Researcher: The target is a bacterial tRNA-binding protein, and the binder is an antibody Fv.

Target sequence: MDQTQPPDPIAIDDFLKLDVRVGTIVEAAPIPQARRPAYRLVIDLGPALGLKKSSAQVTVRYTPETLVGRQVLCVVNLPPRQVGPVRSEVLTLGVPDGDGAVVLIAPERAVPNGGRLY

Starting heavy and light chains: VH: QVQLVQSGAEVKKPGASVKVSCKASGYTFTDYNINWVRQAPGQGLEWMGWINLKVGFTDYAQKVQGRVTMTADTSTSTAYMDLRSLRSDDTAVYYCARLKLNSPPEYIDVWGQGTTVTVSS VL: DIVMTQTPLSLSVTPGQPASISCKSSQSSYFGTQPTYLYWYLQKPGQPPQLLIYEVSKRYSGVPDRFSGSGSGTDFTLKISRVEAEDVGIYYCMQSSQTSDTFGQGTKVEIK

Co-folded model of the target and the binder:
């Protein structure tokens, strides 16, 4: 299916530039103004980072009710982006399942919010 | 058969308005967004905007913002693009095209046949 | 607005030979919890555009396997492994984001 060449290698310092943190979703709601269906998330990233907003296209496998309380991984050091009325401050991470729908990435066990991906 | 059938060619003077229709058949109209794309003679494709058919939300390309209105009538499965204050550089073929909503994969797969709009003094 | 820049703007190809078209975006449209919405269209003479490739590298139903897409970030490529007479037309890349859809300028492919 995928016939692309593998990407060129990067240095370990490139990976270390990326700041990925664990957070817990505390609010989730639809963004009716989004071009593609998406949720506005409010994510608790621990005492140092606090609450951050994220827009995420996770409407196929999740509802707001199933999202609240879930831990996720977020990139915290990208410029914010605007999605309709939502200023997305962090990038919530996911991977496609066999049907192409997004599945969120989470720690295997509950951990403190704000932990940095290593 | 899935089809988007557009209204016929229009010849207009500068300063006039044009309203192009796009009638859908063979699918559930509100399961897709409608996009409008134009192509000036000998030029490339230019996206103009889109409409969400369930809620009527629209977003327009900056170049045509303020001059365009996109609407739909779900009872007739017809989308409309109204372009006002026409200029000679609005001469183009205007296409409607559908974008699948609410499940992957998401792509624009069906285009109307195009509507030629000629603006000449 | 995201600007899509295609190169070359024109190709003249001997039948059976490969062709490659580059598309570069002015900024990434990636948002993490979504695929990269990068598409390739072919517009044959006198016809509306038709979809070839979606999500960078996936072929639309009925598209021959001589068409392949690749790329990431801001750099994308369409390859035709062996150009046939029916492949004549103008090829467009398009990005789709939450804020806009934009097309490249087009690449005209002709047969010698």
């Amino acid at each position: 299916m995928d016939q692309t060449q593998p990407p060129d290698p990067i240095a370990i310092d490139d990976f270390l530039k990326l700041d990925v943190r664990v957070g817990t979703i505390v609010e989730a709601a639809p963004i009716p103004q989004a071009r593609r269906p998406a949720y506005r998330l409010v994510i608790d990233l621990g005492p140092a980072l606090g609450l951050k907003k994220s827009s995420a296209q996770v409407t196929v496998r999740y509802t707001p009710e199933t999202l609240v309380g879930r831990q996720v991984l977020c990139v915290v050091n990208l410029p914010p982006r605007q999605v309709g009325p939502v200023r997305s401050e962090v990038l919530t991470l996911g991977v496609p399942d066999g049907d192409g729908a997004v599945v969120l990435i989470a720690p295997e066990r509950a951990v403190p919010n704000g932990g940095r991906l290593y | 058969q899935v089809q988007l059938v557009q209204s016929g060619a229009e010849v207009k003077k500068p300063g006039a308005s044009v309203k192009v229709s796009c009638k859908a058949s063979g699918y559930t109209f509100t399961d897709y967004n409608i996009n409008w794309v134009r192509q000036a003679p000998g030029q490339g494709l230019e996206w103009m905007g889109w409409i969400n058919l369930k809620v009527g939300f629209t977003d327009y390309a900056q170049k045509v913002q303020g001059r365009v209105t996109m609407t739909a009538d779900t009872s007739t499965s017809t989308a409309y693009m109204d372009l006002r204050s026409l200029r000679s550089d609005d001469t183009a073929v205007y296409y409607c095209a559908r974008l699948k909503l609410n499940s992957p994969p998401e792509y624009i797969d069906v285009w109307g046949q195009g509507t030629t709009v000629t603006v000449s003094s | 607005d995201i600007v899509m820049t295609q190169t070359p703007l024109s190709l003249s190809v001997t039948p059976g030979q490969p062709a490659s078209i580059s598309c570069k975006s002015s900024q990434s449209s990636y948002f993490g919890t979504q695929p990269t919405y990068l598409y390739w269209y072919l517009q044959k003479p006198g016809q509306p555009p038709q979809l070839l490739i979606y999500e960078v590298s996936k072929r639309y139903s009925g598209v021959p396997d001589r068409f392949s897409g690749s790329g990431s970030g801001t750099d994308f490529t369409l390859k035709i492994s062996r150009v046939e007479a029916e492949d004549v037309g103008i090829y467009y890349c398009m990005q789709s984001s939450q804020t806009s859809d934009t097309f490249g300028q087009g690449t005209k492919v002709e047969i010698k």

Where is the site?

Modeller: It spans strands and loops, including the target's arginine-bearing loop from P32 to A38, the stretch from S55 to V58, and parts of the region from L78 to L104. Numbering runs sequentially along each chain, without an antibody scheme. All structures and binding outcomes here are computed, not measured.

Researcher: Take the best design so far as the template for each step. What does heavy P104K do in CDR-H3?

Modeller: Predicted affinity falls. The proline rests against target G100 and A101, whereas the lysine variant cannot be placed reliably. A compact, rigid ring may suit this spot better than a long, charged chain.

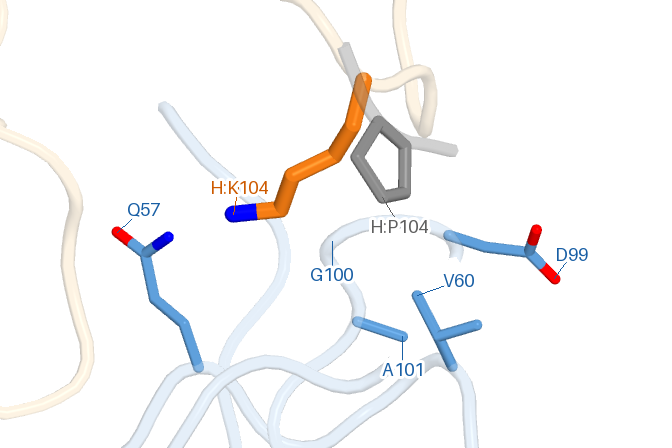
Heavy P104K near target Q57, D99, G100 and A101, with the old side chain gray, the new one orange and target residues blue. The close-ups each come from a single predicted structure, whose polar contacts are dashed; the discussion ignores those that don't recur across predictions.

Researcher: And light Y39W, in CDR-L1?

Modeller: Predicted affinity is about the same, so the template keeps tyrosine. Its hydrogen bond to target R36 gives way to a glancing contact from tryptophan, and light T33 loses touch with target V58. The contacts don't explain why these losses cost so little.

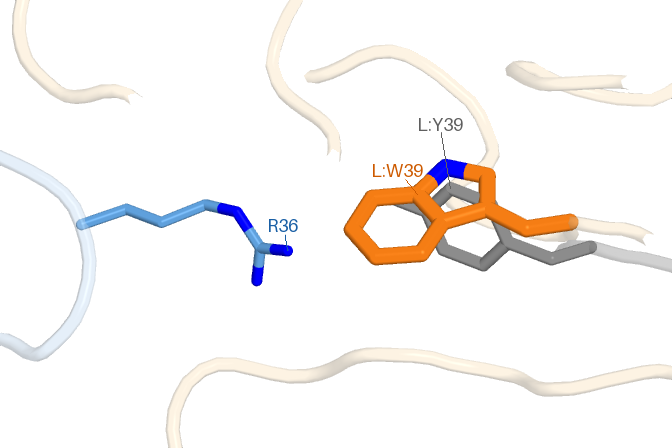
Light Y39W beside target R36.

Researcher: How does light Q98Y fare in CDR-L3?

Modeller: Predicted binding is weaker. Glutamine hydrogen-bonds to target Q57 and the backbone of R35 and R36, and lies against V83. The tyrosine variant has no dependable pose, but a bulky ring probably cannot reproduce the slender amide's bonds.

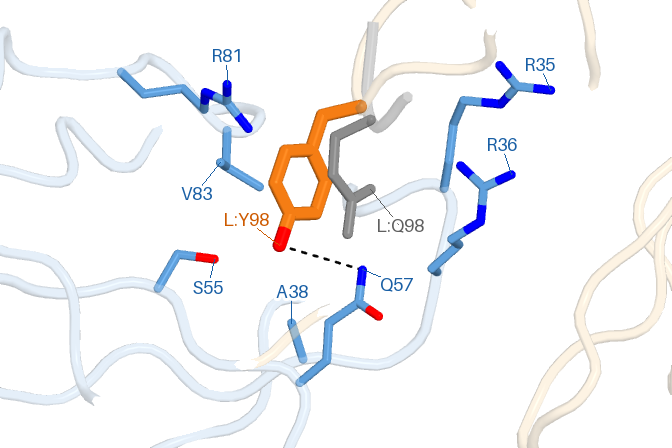
Light Q98Y among target R35, R36, Q57 and V83.

Researcher: What about light D101E, in the same loop?

Modeller: It is inferior by the score. Aspartate forms a salt bridge with target R35, and with glutamate the arrangement of the complex is uncertain. Since the charge is unchanged, the extra length may be the trouble.

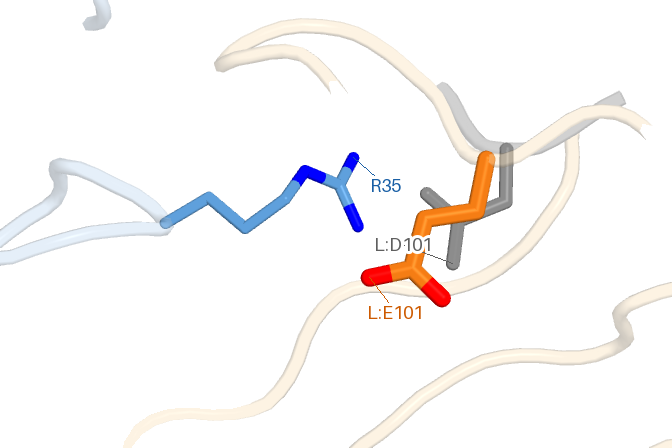
Light D101E beside target R35.

Researcher: And nearby, light S97F?

Modeller: Predicted affinity decreases. Serine bonds to target R35 through its own backbone. Phenylalanine could do that in principle, so its bulk may disturb the loop, though its placement is too uncertain to tell.

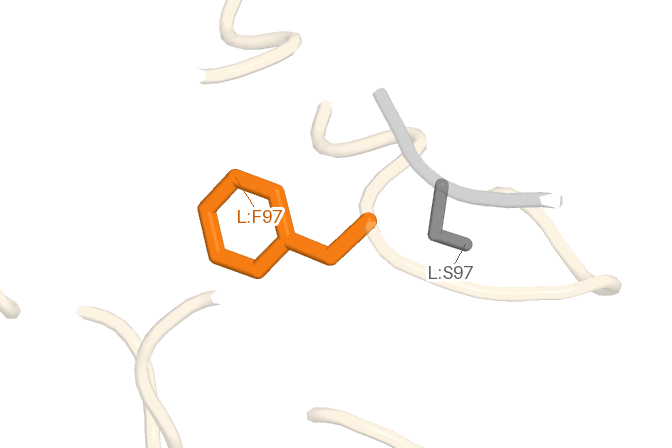
Light S97F, with no target residue close enough to draw.

Researcher: What happens with heavy E106D, in CDR-H3?

Modeller: Predicted affinity rises, and this becomes the template. Both acids lie against target R36 and form a salt bridge with it, while light S96 gains a hydrogen bond to target R35. The shorter side chain may keep the charge pair while letting neighbouring loops settle more favorably.

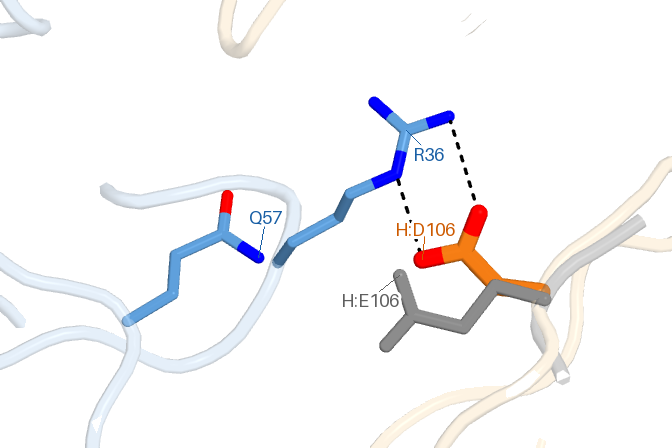
Heavy E106D with target R36 and Q57.

Researcher: What does light Q34L do in CDR-L1?

Modeller: It makes predicted binding weaker. Leucine touches target Q57, as glutamine does, and heavy N52 gains a bond to the backbone of target P32. However, light F31 loses target V83, light T33 loses target A56, and light S96 gives up its bond to target R35. The polar amide may help position the surrounding residues.

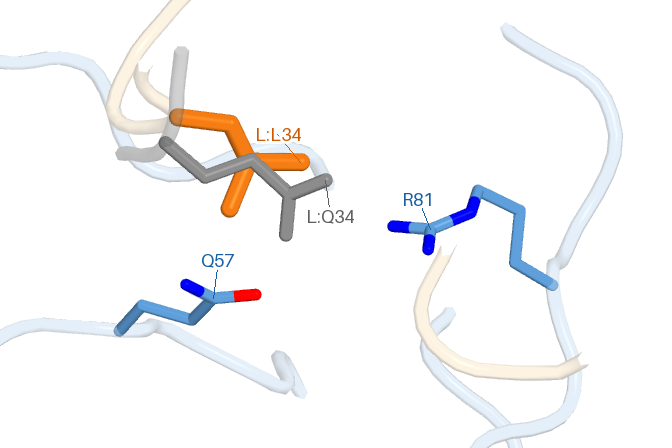
Light Q34L near target Q57 and R81.

Researcher: And its neighbour, light P35K?

Modeller: Predicted affinity increases greatly, and the replacement joins heavy E106D in the template. Proline has no consistent target contact. Lysine bonds through its backbone to target Q57 and through its side chain to the backbone of target G100. The pose shifts, bringing heavy V55 onto target Q33, heavy F57 onto target G84 and light Y30 onto target P96. Light F31 leaves target V83, and target Q57 loses its packing with light Q34 and its bond to light Y37. Replacing proline frees the backbone, and lysine adds a far-reaching hydrogen-bond donor; both plausibly help.

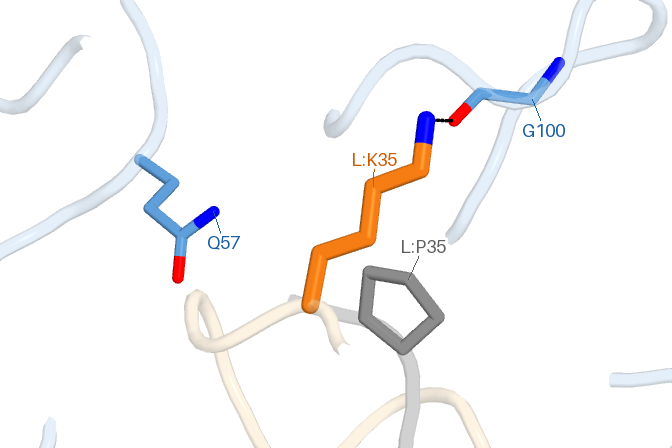
Light P35K with target Q57 and G100.

Researcher: How does heavy S103P turn out in CDR-H3?

Modeller: Predicted affinity falls sharply. Neither residue holds a lasting contact with the target, so the effect is probably indirect, with proline restricting the loop's shape. Light Q98 gains target V83, but heavy V55 loses target Q33, and light Y30 loses target P96 and its bond to the G100 backbone.

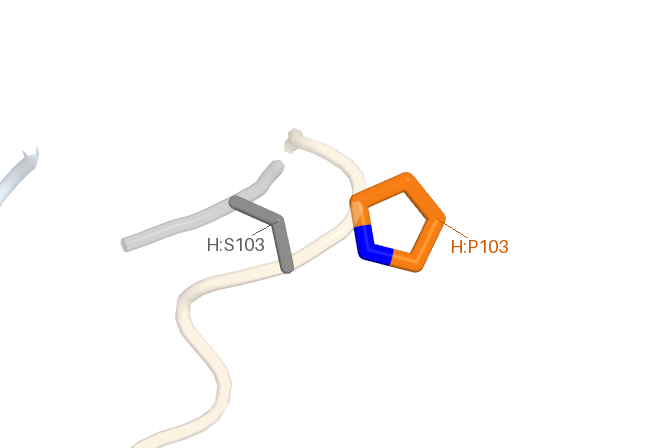
Heavy S103P, with the old binder overlaid on the new pose and no target residue near enough to show.

Researcher: What about heavy V55T, in CDR-H2?

Modeller: It is far inferior by the score. Valine sits against target Q33, whereas threonine only grazes P32, and the pose moves. Heavy N33 gains a bond to the target's R35 backbone and heavy P104 meets target G100 and A101, but heavy F57 loses target G84, and light Y30 loses the same contacts as in the previous step. The two side chains are similar in size, which suggests that the polar hydroxyl is unwelcome.

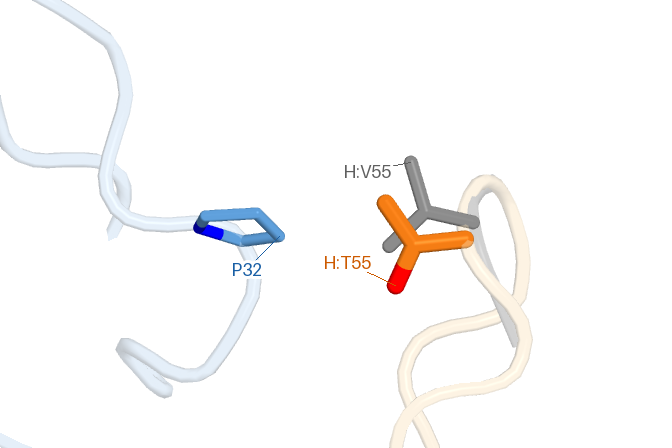
Heavy V55T near target P32, with the old binder overlaid on the new pose.

Researcher: Back in CDR-L3, what does light S97D do?

Modeller: Predicted binding is much weaker. Its backbone bonds to target R35 and R36 persist, and light Q98 gains target V83, so the contacts don't explain the drop. Nearby arginines evidently do not guarantee that an added acid helps.

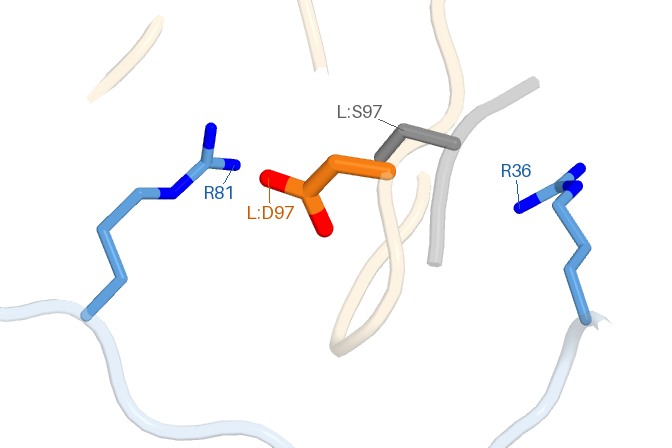
Light S97D near target R36 and R81.

Researcher: What if heavy D106E restores glutamate in the present template?

Modeller: Predicted affinity decreases steeply. The salt bridge to target R36 survives, but the close packing against that arginine goes, as does light Y30's contact with target V102. Aspartate is favored in both backgrounds, suggesting that reach matters even when charge is matched.

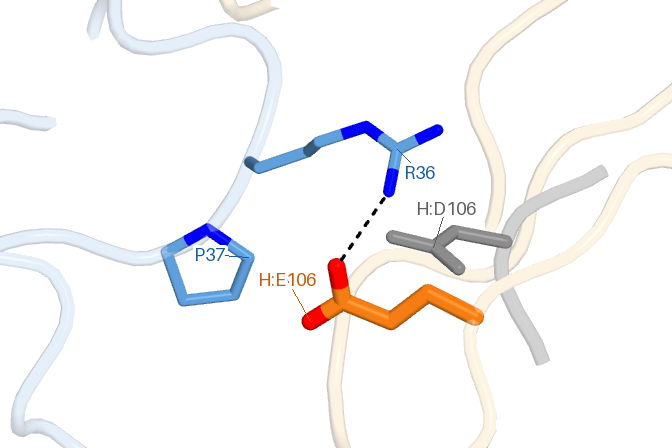
Heavy D106E beside target R36 and P37.

Researcher: How does light Y30L fare in CDR-L1?

Modeller: Predicted affinity falls. Tyrosine lies across target P96, G100 and V102 and hydrogen-bonds to the G100 backbone. Leucine, lacking both ring and hydroxyl, keeps no stable contact. Light Q98 gains target V83, apparently too little to compensate.

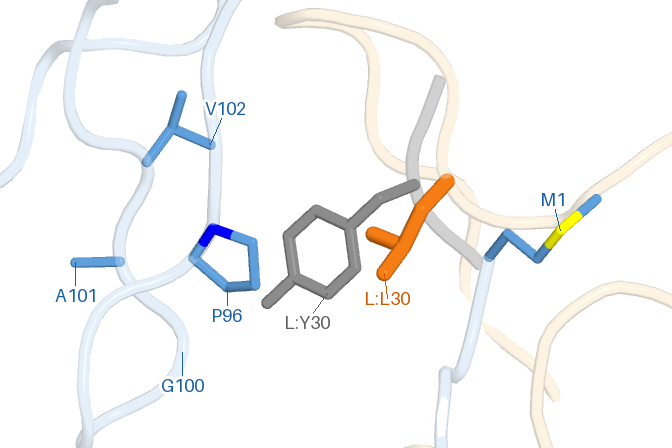
Light Y30L with target P96, G100, A101 and V102.

Researcher: And light K35L?

Modeller: That replacement is inferior by the score. Leucine keeps the backbone bond to target Q57 and nestles against Q57 and V102, but its side chain cannot bond to G100. Light Y30 also loses target P96 and G100. New contacts from heavy N33, V55 and L99 to target R35, P32 and R36, respectively, do not make up the difference. Lysine therefore seems to offer more than the mere removal of proline.

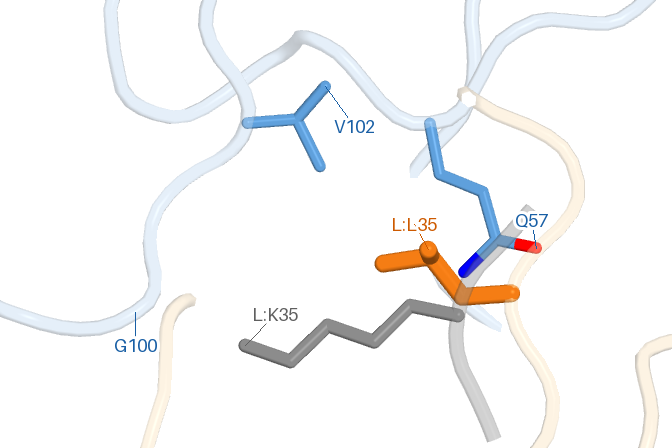
Light K35L among target Q57, G100 and V102.

Researcher: What does light T33L do in that loop?

Modeller: Predicted binding is far weaker. Threonine fits among target A56, V58, T92, L93 and V102. Its backbone pairs with those of Q57 and T92, and its hydroxyl bonds to the T92 backbone. Leucine retains only the L93 contact, and light Y30 loses target P96 and G100. Light Y37 and Q98 gain bonds to target Q57, and heavy V55 reaches target P32, but the pocket seems to need a small residue with a polar tip.

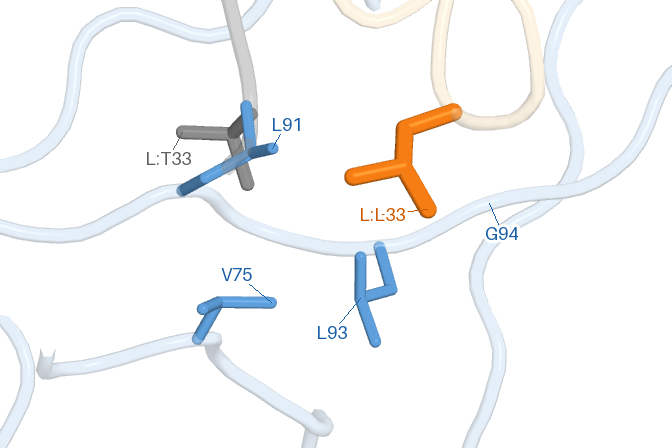
Light T33L near target V75, L91, L93 and G94, with the old binder overlaid on the new pose.

Researcher: Which design is best overall?

Modeller: The one carrying heavy E106D + light P35K. Its predicted binding is far stronger than the starting design's, with moderate confidence in the modelled interface.

Its sequences are: VH: QVQLVQSGAEVKKPGASVKVSCKASGYTFTDYNINWVRQAPGQGLEWMGWINLKVGFTDYAQKVQGRVTMTADTSTSTAYMDLRSLRSDDTAVYYCARLKLNSPPDYIDVWGQGTTVTVSS VL: DIVMTQTPLSLSVTPGQPASISCKSSQSSYFGTQKTYLYWYLQKPGQPPQLLIYEVSKRYSGVPDRFSGSGSGTDFTLKISRVEAEDVGIYYCMQSSQTSDTFGQGTKVEIK

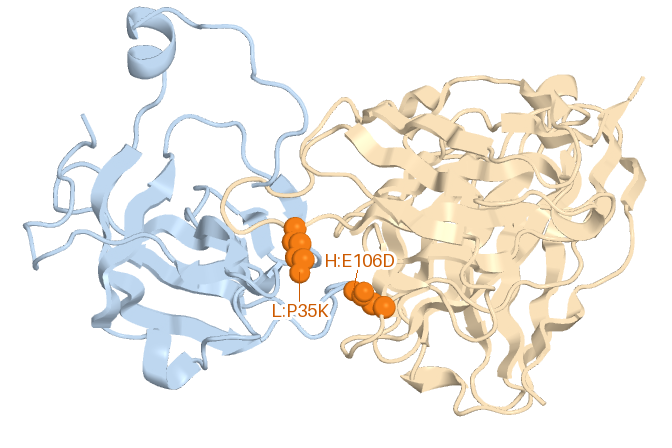
The final complex, with the target pale blue, the binder pale orange and the side chains of heavy E106D + light P35K as orange spheres.

Researcher: So what does this target want from a binder?

Modeller: The predictions favor short acids facing its arginines: light D101 at target R35 and heavy D106 at target R36. Heavy W50 and light Y37 supply aromatic packing there, while light S97 and Q98 supply hydrogen bonds. In CDR-L1, they favor a small hydroxyl-bearing residue at light 33 for the pocket by target T92, with tyrosine at light 30 and lysine at light 35 both reaching the target's G100 backbone. Nonpolar valine is preferred at heavy 55, against target Q33.

They disfavor lengthening either acid, leucine at light 30, 33, 34 or 35, aromatic bulk at light 97 or 98, and aspartate at light 97. On the heavy chain, they weigh against threonine at 55, proline at 103 and lysine at 104.